# Mutating a nanobody against the PABC domain of polyadenylate-binding protein 3

The target was the PABC domain of Arabidopsis thaliana polyadenylate-binding protein 3.

Target sequence: PISKLTSSLASASPADRTRMLGEQLYPLVERHEPLHVAKVTGMLLEMDQAEILHLMESPEALKSKVSEALDVLRLSVD

Starting nanobody, numbered sequentially along the chain: EVKLVESGGGLVQPGGSLRLSCAASGFISSLDVMGWYRQTPGKQRDLVADIFLDFLASYGDSVKGRFTISRDNTKNTVYLQMNSLKPEDTAVYYCAALAVRGPLREYWGQGTQVTVSS

Predicted complex (target, then binder):
């Protein structure tokens, strides 16, 4: 649940916050992009913590952000 | 500037194992994603596996359960343990790294041949 995550984040180091957020976000991103999940999750982790937590609670916002990240990857890497 | 150096390729019998290594060198501040792609002649490079930092790994469908990616961030070195190798795994394996903080930057190694043949 988000409330337990938020409490744990408050006491964590910056590196631990990245790991905690990534581990929670990864399975949600994987539903939309199973092949490029590591890249997309890593890109989303550059956002502010509040925005990341919002994506975890909003499937439509997450889907939109995943699509946006894929567009950036396609234009920059391909 | 940044160089990726692969090692560990070679010839192996079906059912065998190989471990690939890739080390990044040069003046790099961050390589967020490192991984492996493979290519056979006339085809596009396919993702085999990649990993964000040292903990968020993804795998191509054909290698799930057989290959394991891991990474030592203190050395910017990524490893691919390849088990239960099949002839269809025969390819040139390329190390790749992606920096996603700031402008996206992509780096590629020169590739290492893996041949699975009886």
């Amino acid at each position: 649940p988000i409330s337990k995550l938020t409490s744990s984040l408050a006491s964590a180091s910056p590196a631990d916050r990245t790991r905690m957020l990534g581990e929670q976000l990864y399975p949600l991103v994987e539903r939309h992009e199973p092949l490029h999940v590591a890249k997309v999750t890593g890109m989303l982790l550059e956002m502010d913590q509040a925005e990341i937590l919002h994506l975890m609670e909003s499937p439509e916002a997450l889907k939109s952000k995943v699509s946006e990240a894929l567009d950036v990857l396609r234009l920059s890497v391909d | 500037e940044v160089k990726l150096v692969e090692s560990g390729g070679g010839l192996v019998q079906p059912g065998g194992s190989l471990r690939l290594s890739c080390a990044a060198s040069g003046f790099i501040s961050s390589l967020d994603v490192m991984g492996w792609y493979r290519q056979t002649p006339g085809k596009q490079r396919d993702l085999v596996a990649d990993i964000f930092l040292d903990f968020l790994a993804s795998y191509g469908d054909s290698v799930k359960g057989r290959f394991t990616i891991s990474r030592d961030n203190t050395k910017n070195t990524v490893y691919l343990q390849m088990n239960s190798l099949k002839p269809e795994d025969t390819a040139v394996y390329y190390c790749a790294a992606l920096a996603v903080r700031g402008p996206l930057r992509e780096y590629w190694g020169q590739g290492t041949q893996v041949t699975v043949s009886s």

Every structure and outcome here reflects how a prediction model saw the interface, and none was measured in a laboratory.

## Step 1: D50K and L56S

Both mutations fell in the nanobody's CDR2. Asp50 had only grazed the target's Ala38 and Lys39, while Leu56 rested against its Gly22, Glu23 and Tyr26.

Predicted affinity was far lower, so the starting design remained the baseline, the best so far. The model could not place the variant reliably. A positive charge near target Lys39 or the loss of leucine's nonpolar bulk could have been responsible.

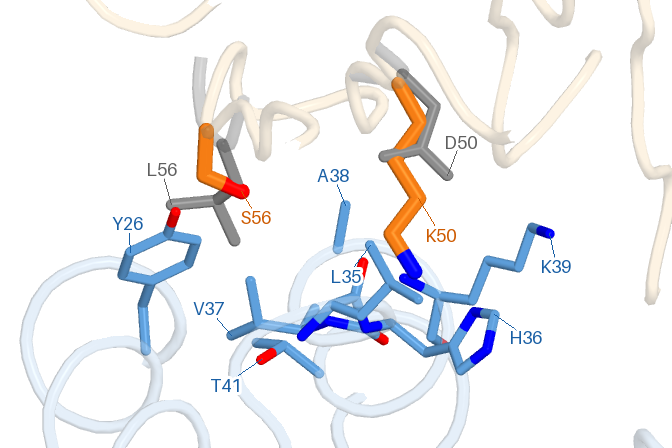
D50K and L56S laid onto the earlier design's pose, with old side chains gray, new ones orange and target residues, including Tyr26, Ala38 and Lys39, blue. The close-ups each come from a single predicted structure, whose polar contacts are dashed; a bond that most other predictions lack is treated as absent in the text.

## Step 2: V100I

Val100, in CDR3, lay against the target's Met43, and isoleucine lengthened it by one carbon.

By the model, this variant was more likely to bind, and it became the baseline. Ile100 kept Met43 and also reached target Gly42 and Glu46. Glycine leaves open space on a helix surface, which the longer side chain probably filled better.

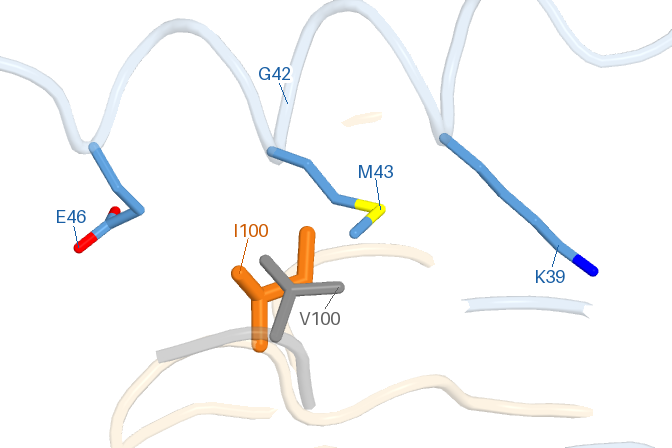
V100I beside target Gly42, Met43 and Glu46.

## Step 3: L56K and L104Y

In the baseline, CDR2's Leu56 touched target Gly22, Glu23, Tyr26 and Thr41, and CDR3's Leu104 touched target Val72, Leu73 and Ser76.

Replacing both made binding far less likely by the model, and the pair was dropped. No dependable complex emerged. Lysine may have put a charge where nonpolar packing was needed, or tyrosine may have been too bulky.

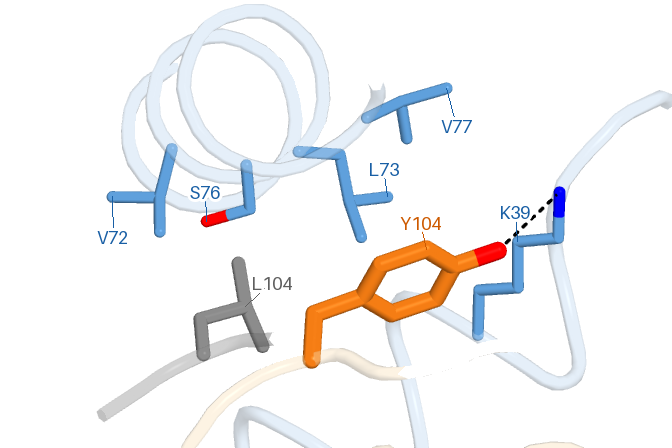
L104Y near target Val72, Leu73 and Ser76.

## Step 4: F55W

Phe55, in CDR2, lay along a target helix at Arg19, Gly22 and Glu23. Tryptophan enlarged its ring system.

Predicted affinity fell, and phenylalanine stayed. Trp55 reached the same residues, but its neighbor Leu56 lost contact with target Gly22 and Glu23, suggesting that the larger ring crowded it away.

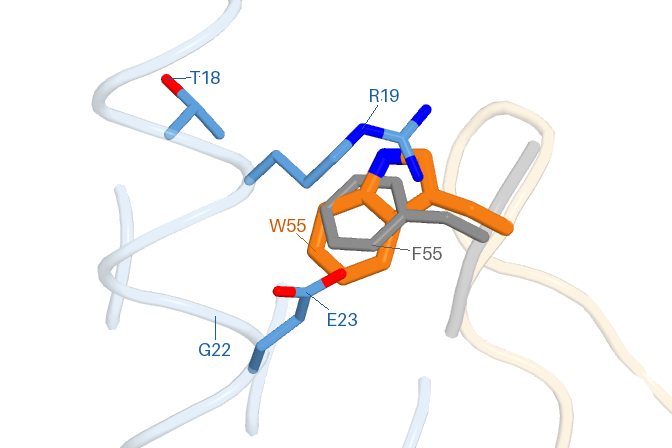
F55W against target Arg19, Gly22 and Glu23.

## Step 5: V33Q and R101S

Val33, in CDR1, touched the target's Lys39, and Arg101, in CDR3, leaned on its Glu46. Both became neutral polar residues.

The model rated this variant far less likely to bind, leaving the baseline unchanged. With no trustworthy placement, contacts could not show whether disturbed packing at Lys39 or the loss of arginine mattered more.

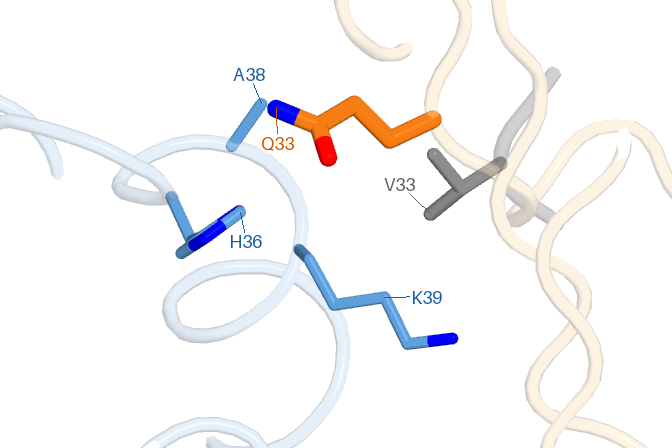
V33Q near target His36, Ala38 and Lys39.

## Step 6: V33E and F55W

Val33, next to target Lys39, became glutamate, while tryptophan again replaced Phe55 over target Arg19, Gly22 and Glu23.

Predicted affinity dropped sharply, and neither mutation was kept. The model found no convincing arrangement. Because F55W alone had cost less, V33E probably added harm despite offering lysine an opposite charge. The position may suit a small nonpolar side chain.

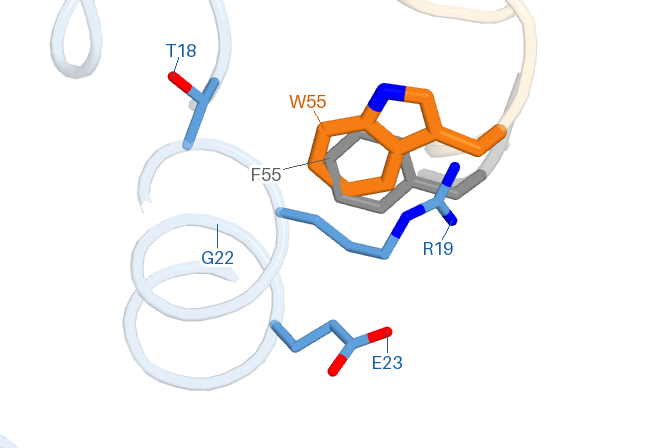
F55W with target Thr18, Arg19, Gly22 and Glu23.

## Step 7: S58Y and R101F

Aromatic rings replaced CDR2's Ser58, which skimmed target Tyr26, Leu35, Val37 and Ala38, and CDR3's Arg101, which touched target Glu46.

Predicted affinity was about the same, and the baseline stood. Tyr58 settled against Leu35 and Val37, Phe101 hardly reached Glu46, and the nanobody's Asp50 gained a salt bridge to target Lys39. Gains and losses may have canceled.

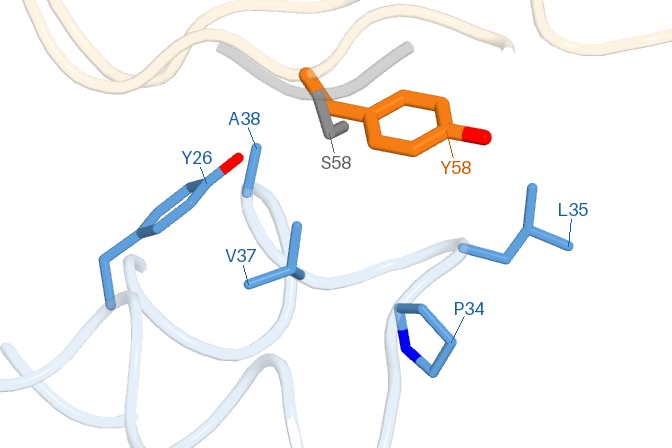
S58Y beside target Tyr26, Leu35 and Val37.

## Step 8: F55Q and I100Y

Glutamine replaced Phe55, which covered target Arg19, Gly22 and Glu23, and tyrosine replaced Ile100, which covered target Gly42, Met43 and Glu46.

The variant was far less likely to bind, by the model, and was set aside. Gln55 made no lasting contact, Tyr100 kept only Glu46, and the nanobody's Leu56 lost much of its packing. New contacts with target Thr18 and Ala38 apparently could not compensate for disrupting both patches.

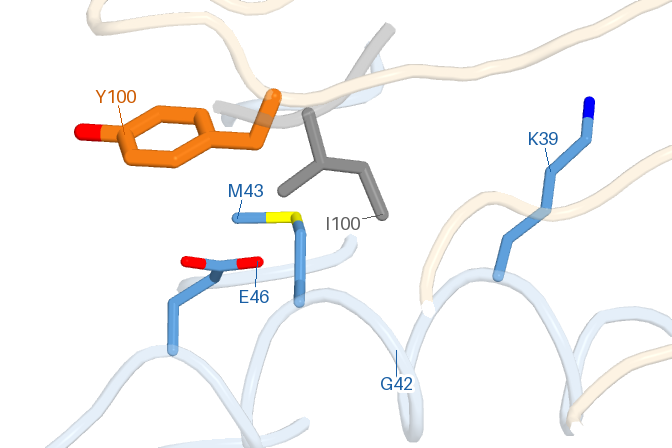
I100Y near target Gly42, Met43 and Glu46.

## Step 9: I100N

Ile100, still against target Gly42, Met43 and Glu46, was exchanged for asparagine, similar in size but polar.

This lowered predicted affinity, so isoleucine remained. Asn100 only brushed those residues. The nanobody's Arg101 also left Glu46, and its Asp32 came close to that like charge. The patch seemed to need a nonpolar partner, since an amide is costly to remove from water.

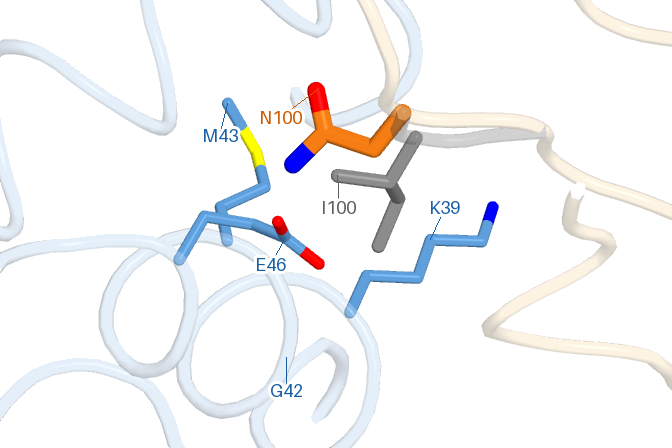
I100N facing target Gly42, Met43 and Glu46.

## Step 10: F55M

Flexible, nonpolar methionine took the place of Phe55 on target Arg19, Gly22 and Glu23.

Binding became far less likely by the model, and the mutation was discarded. Met55 held only Arg19, and the nanobody's Leu56 lost target Thr41. Hydrophobicity alone appeared insufficient, perhaps because a flat ring covers the helix at Gly22 better.

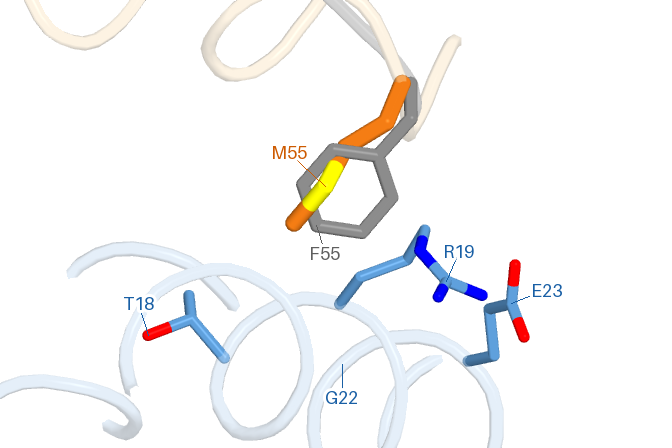
F55M beside target Arg19, Gly22 and Glu23.

## Step 11: L104V and E106V

Two CDR3 residues became valine. Leu104 had touched target Val72, Leu73 and Ser76, while Glu106 had touched target Val77 and formed a salt bridge with Lys39.

Predicted affinity rose, and both mutations entered the baseline. Val104 kept only Ser76, and Val106 kept Val77. In CDR2, Asp50 now paired with target Lys39 and Ser58 hydrogen-bonded to the backbone of target Val37, although Leu56 lost target Glu23. Removing glutamate may have freed Lys39 for Asp50, but neither mutation was tested alone.

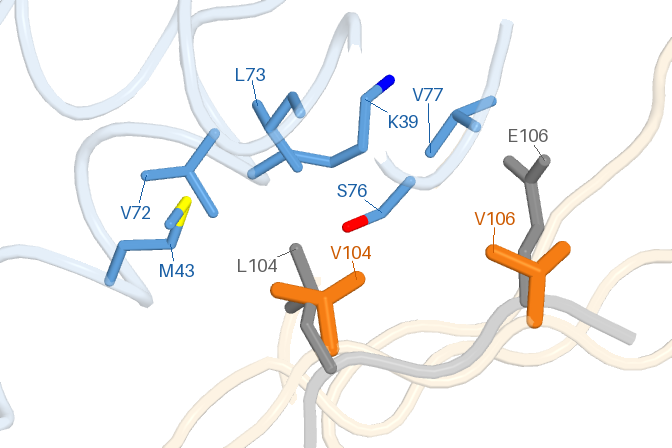
L104V and E106V with target Lys39, Leu73, Ser76 and Val77.

## Step 12: F55Y

Tyrosine added a hydroxyl to Phe55, whose ring still met target Arg19, Gly22 and Glu23.

The result was a far lower predicted affinity, and Phe55 was retained. The model could not settle on a binding geometry. Possibly the hydroxyl had no room, or was buried without a hydrogen-bond partner.

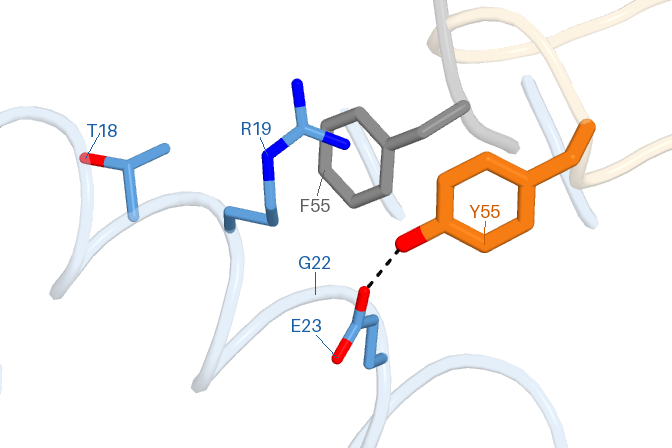
F55Y near target Arg19, Gly22 and Glu23.

## Step 13: L31I and A57F

Leu31, in CDR1, had no consistent contact with the target. Ala57, in CDR2, hydrogen-bonded through its backbone to target Tyr26.

The model judged the double mutant more likely to bind, making it the new baseline. Ile31 still lacked a stable contact, and Phe57 kept the same backbone bond. Elsewhere, the nanobody's Leu47, Phe55 and Leu56 gained target His36, Thr18 and Ala38, respectively. The mutated residues' own contacts did not explain the gain, which may have come from a shift in loop shape.

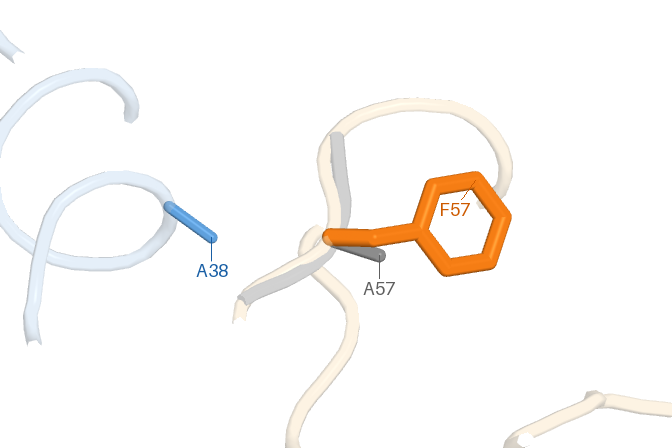
A57F with target Ala38.

## Step 14: I31L and L53R

Ile31, without a regular target partner, reverted to leucine. Leu53, in CDR2 and just within reach of target Thr18, became arginine.

Predicted affinity hardly moved, so the baseline was kept. Leu31 remained unengaged, and Arg53 only skimmed target Thr18 and Glu46. The nanobody's Leu98 replaced Ile100 against target Lys39, Phe55 lost target Gly22 and Glu23, and Asp32 neared target Glu46. These shifts did not explain the even result, though both mutated positions seemed peripheral.

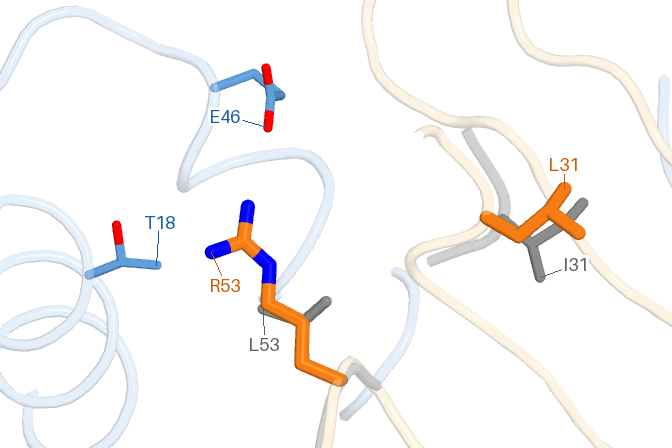
L53R and I31L with target Thr18 and Glu46.

## Step 15: S58R

By now Ser58 hydrogen-bonded to the target backbone at Leu35, Val37 and Ala38. Arginine put a long, charged side chain there.

By the model, binding was far less likely, and serine stayed. No reliable complex was predicted. Arginine probably could not reproduce the short hydroxyl's bonds, and its charge may have been unwelcome near target Lys39.

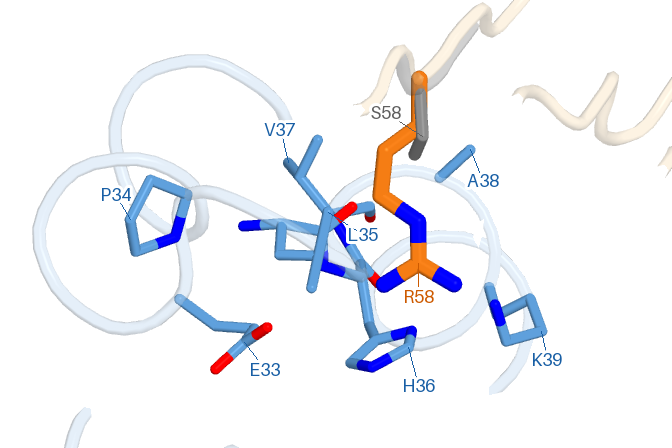
S58R laid onto the earlier design's pose, near target Leu35, Val37, Ala38 and Lys39.

## Step 16: F52Y

Phe52, in CDR2, sat against target Ala38, Gly42 and Leu45, and this mutation gave it a hydroxyl.

The variant was about as likely to bind, by the model, and was not adopted. Tyr52 kept the same partners, the nanobody's Leu98 took over target Lys39 from Ile100, and Arg101 regained target Glu46. Unlike position 55, this site apparently had room for a hydroxyl.

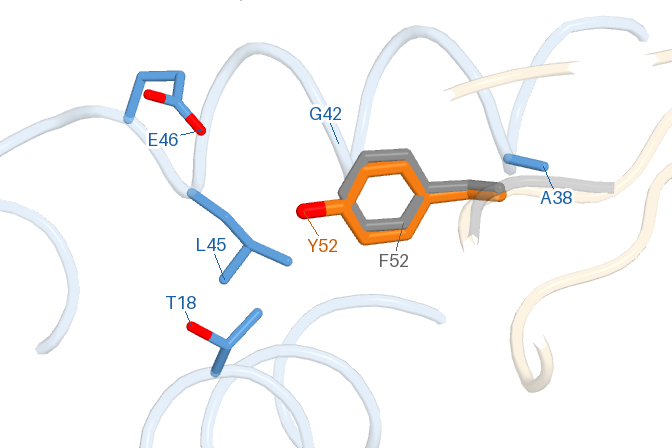
F52Y against target Ala38, Gly42 and Leu45.

## Step 17: L56F and S58Y

Aromatic residues replaced Leu56, which touched target Tyr26, Ala38 and Thr41, and Ser58, which bonded to the target backbone at Leu35, Val37 and Ala38.

Predicted affinity fell steeply, and the baseline held. The model gave no credible placement. Tyr58 had been tolerated alongside R101F in step 7, which casts suspicion on Phe56, but serine had not then formed its hydrogen bonds. Either ring could have spoiled the fit.

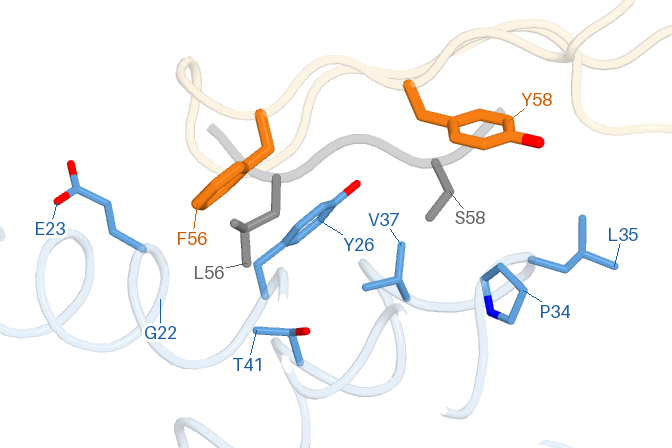
L56F and S58Y near target Tyr26, Leu35, Val37 and Thr41.

## What this target wants from a binder

The best design came from step 13 and carried L31I, A57F, V100I, L104V and E106V. Its interface was modeled with confidence, and its predicted affinity was far higher than the starting nanobody's.

Final sequence: EVKLVESGGGLVQPGGSLRLSCAASGFISSIDVMGWYRQTPGKQRDLVADIFLDFLFSYGDSVKGRFTISRDNTKNTVYLQMNSLKPEDTAVYYCAALAIRGPVRVYWGQGTQVTVSS

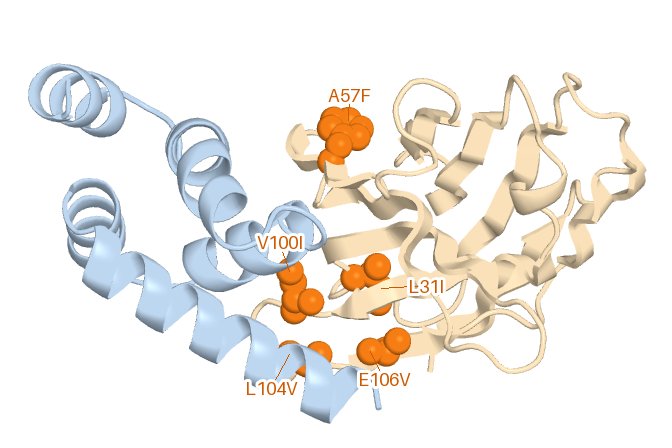
The final complex, with the target pale blue, the nanobody pale orange and side chains that differ from the start as orange spheres.

The predictions favored a closely fitted nonpolar core: the binder's Phe55 over target Thr18, Arg19, Gly22 and Glu23, Leu56 against target Tyr26, and phenylalanine or tyrosine at 52 over target Gly42 and Leu45. At binder position 100, isoleucine suited target Gly42 and Met43 better than valine or asparagine.

Around that core, the favored design paired its Asp54 and Asp50 with target Arg19 and Lys39. Hydrogen bonds ran from its framework Tyr37 to Lys39, from its backbone at 57 to Tyr26, and from Ser58 to the target backbone. It kept Val33 beside Lys39, and valines at 104 and 106 were favored as a pair beside target Ser76 and Val77.

The predictions argued against replacing the binder's Phe55, even with close relatives, and against asparagine at 100 or arginine at 58. Changes to its Val33, Asp50 and Leu56 also looked risky, although these were tested only alongside other mutations.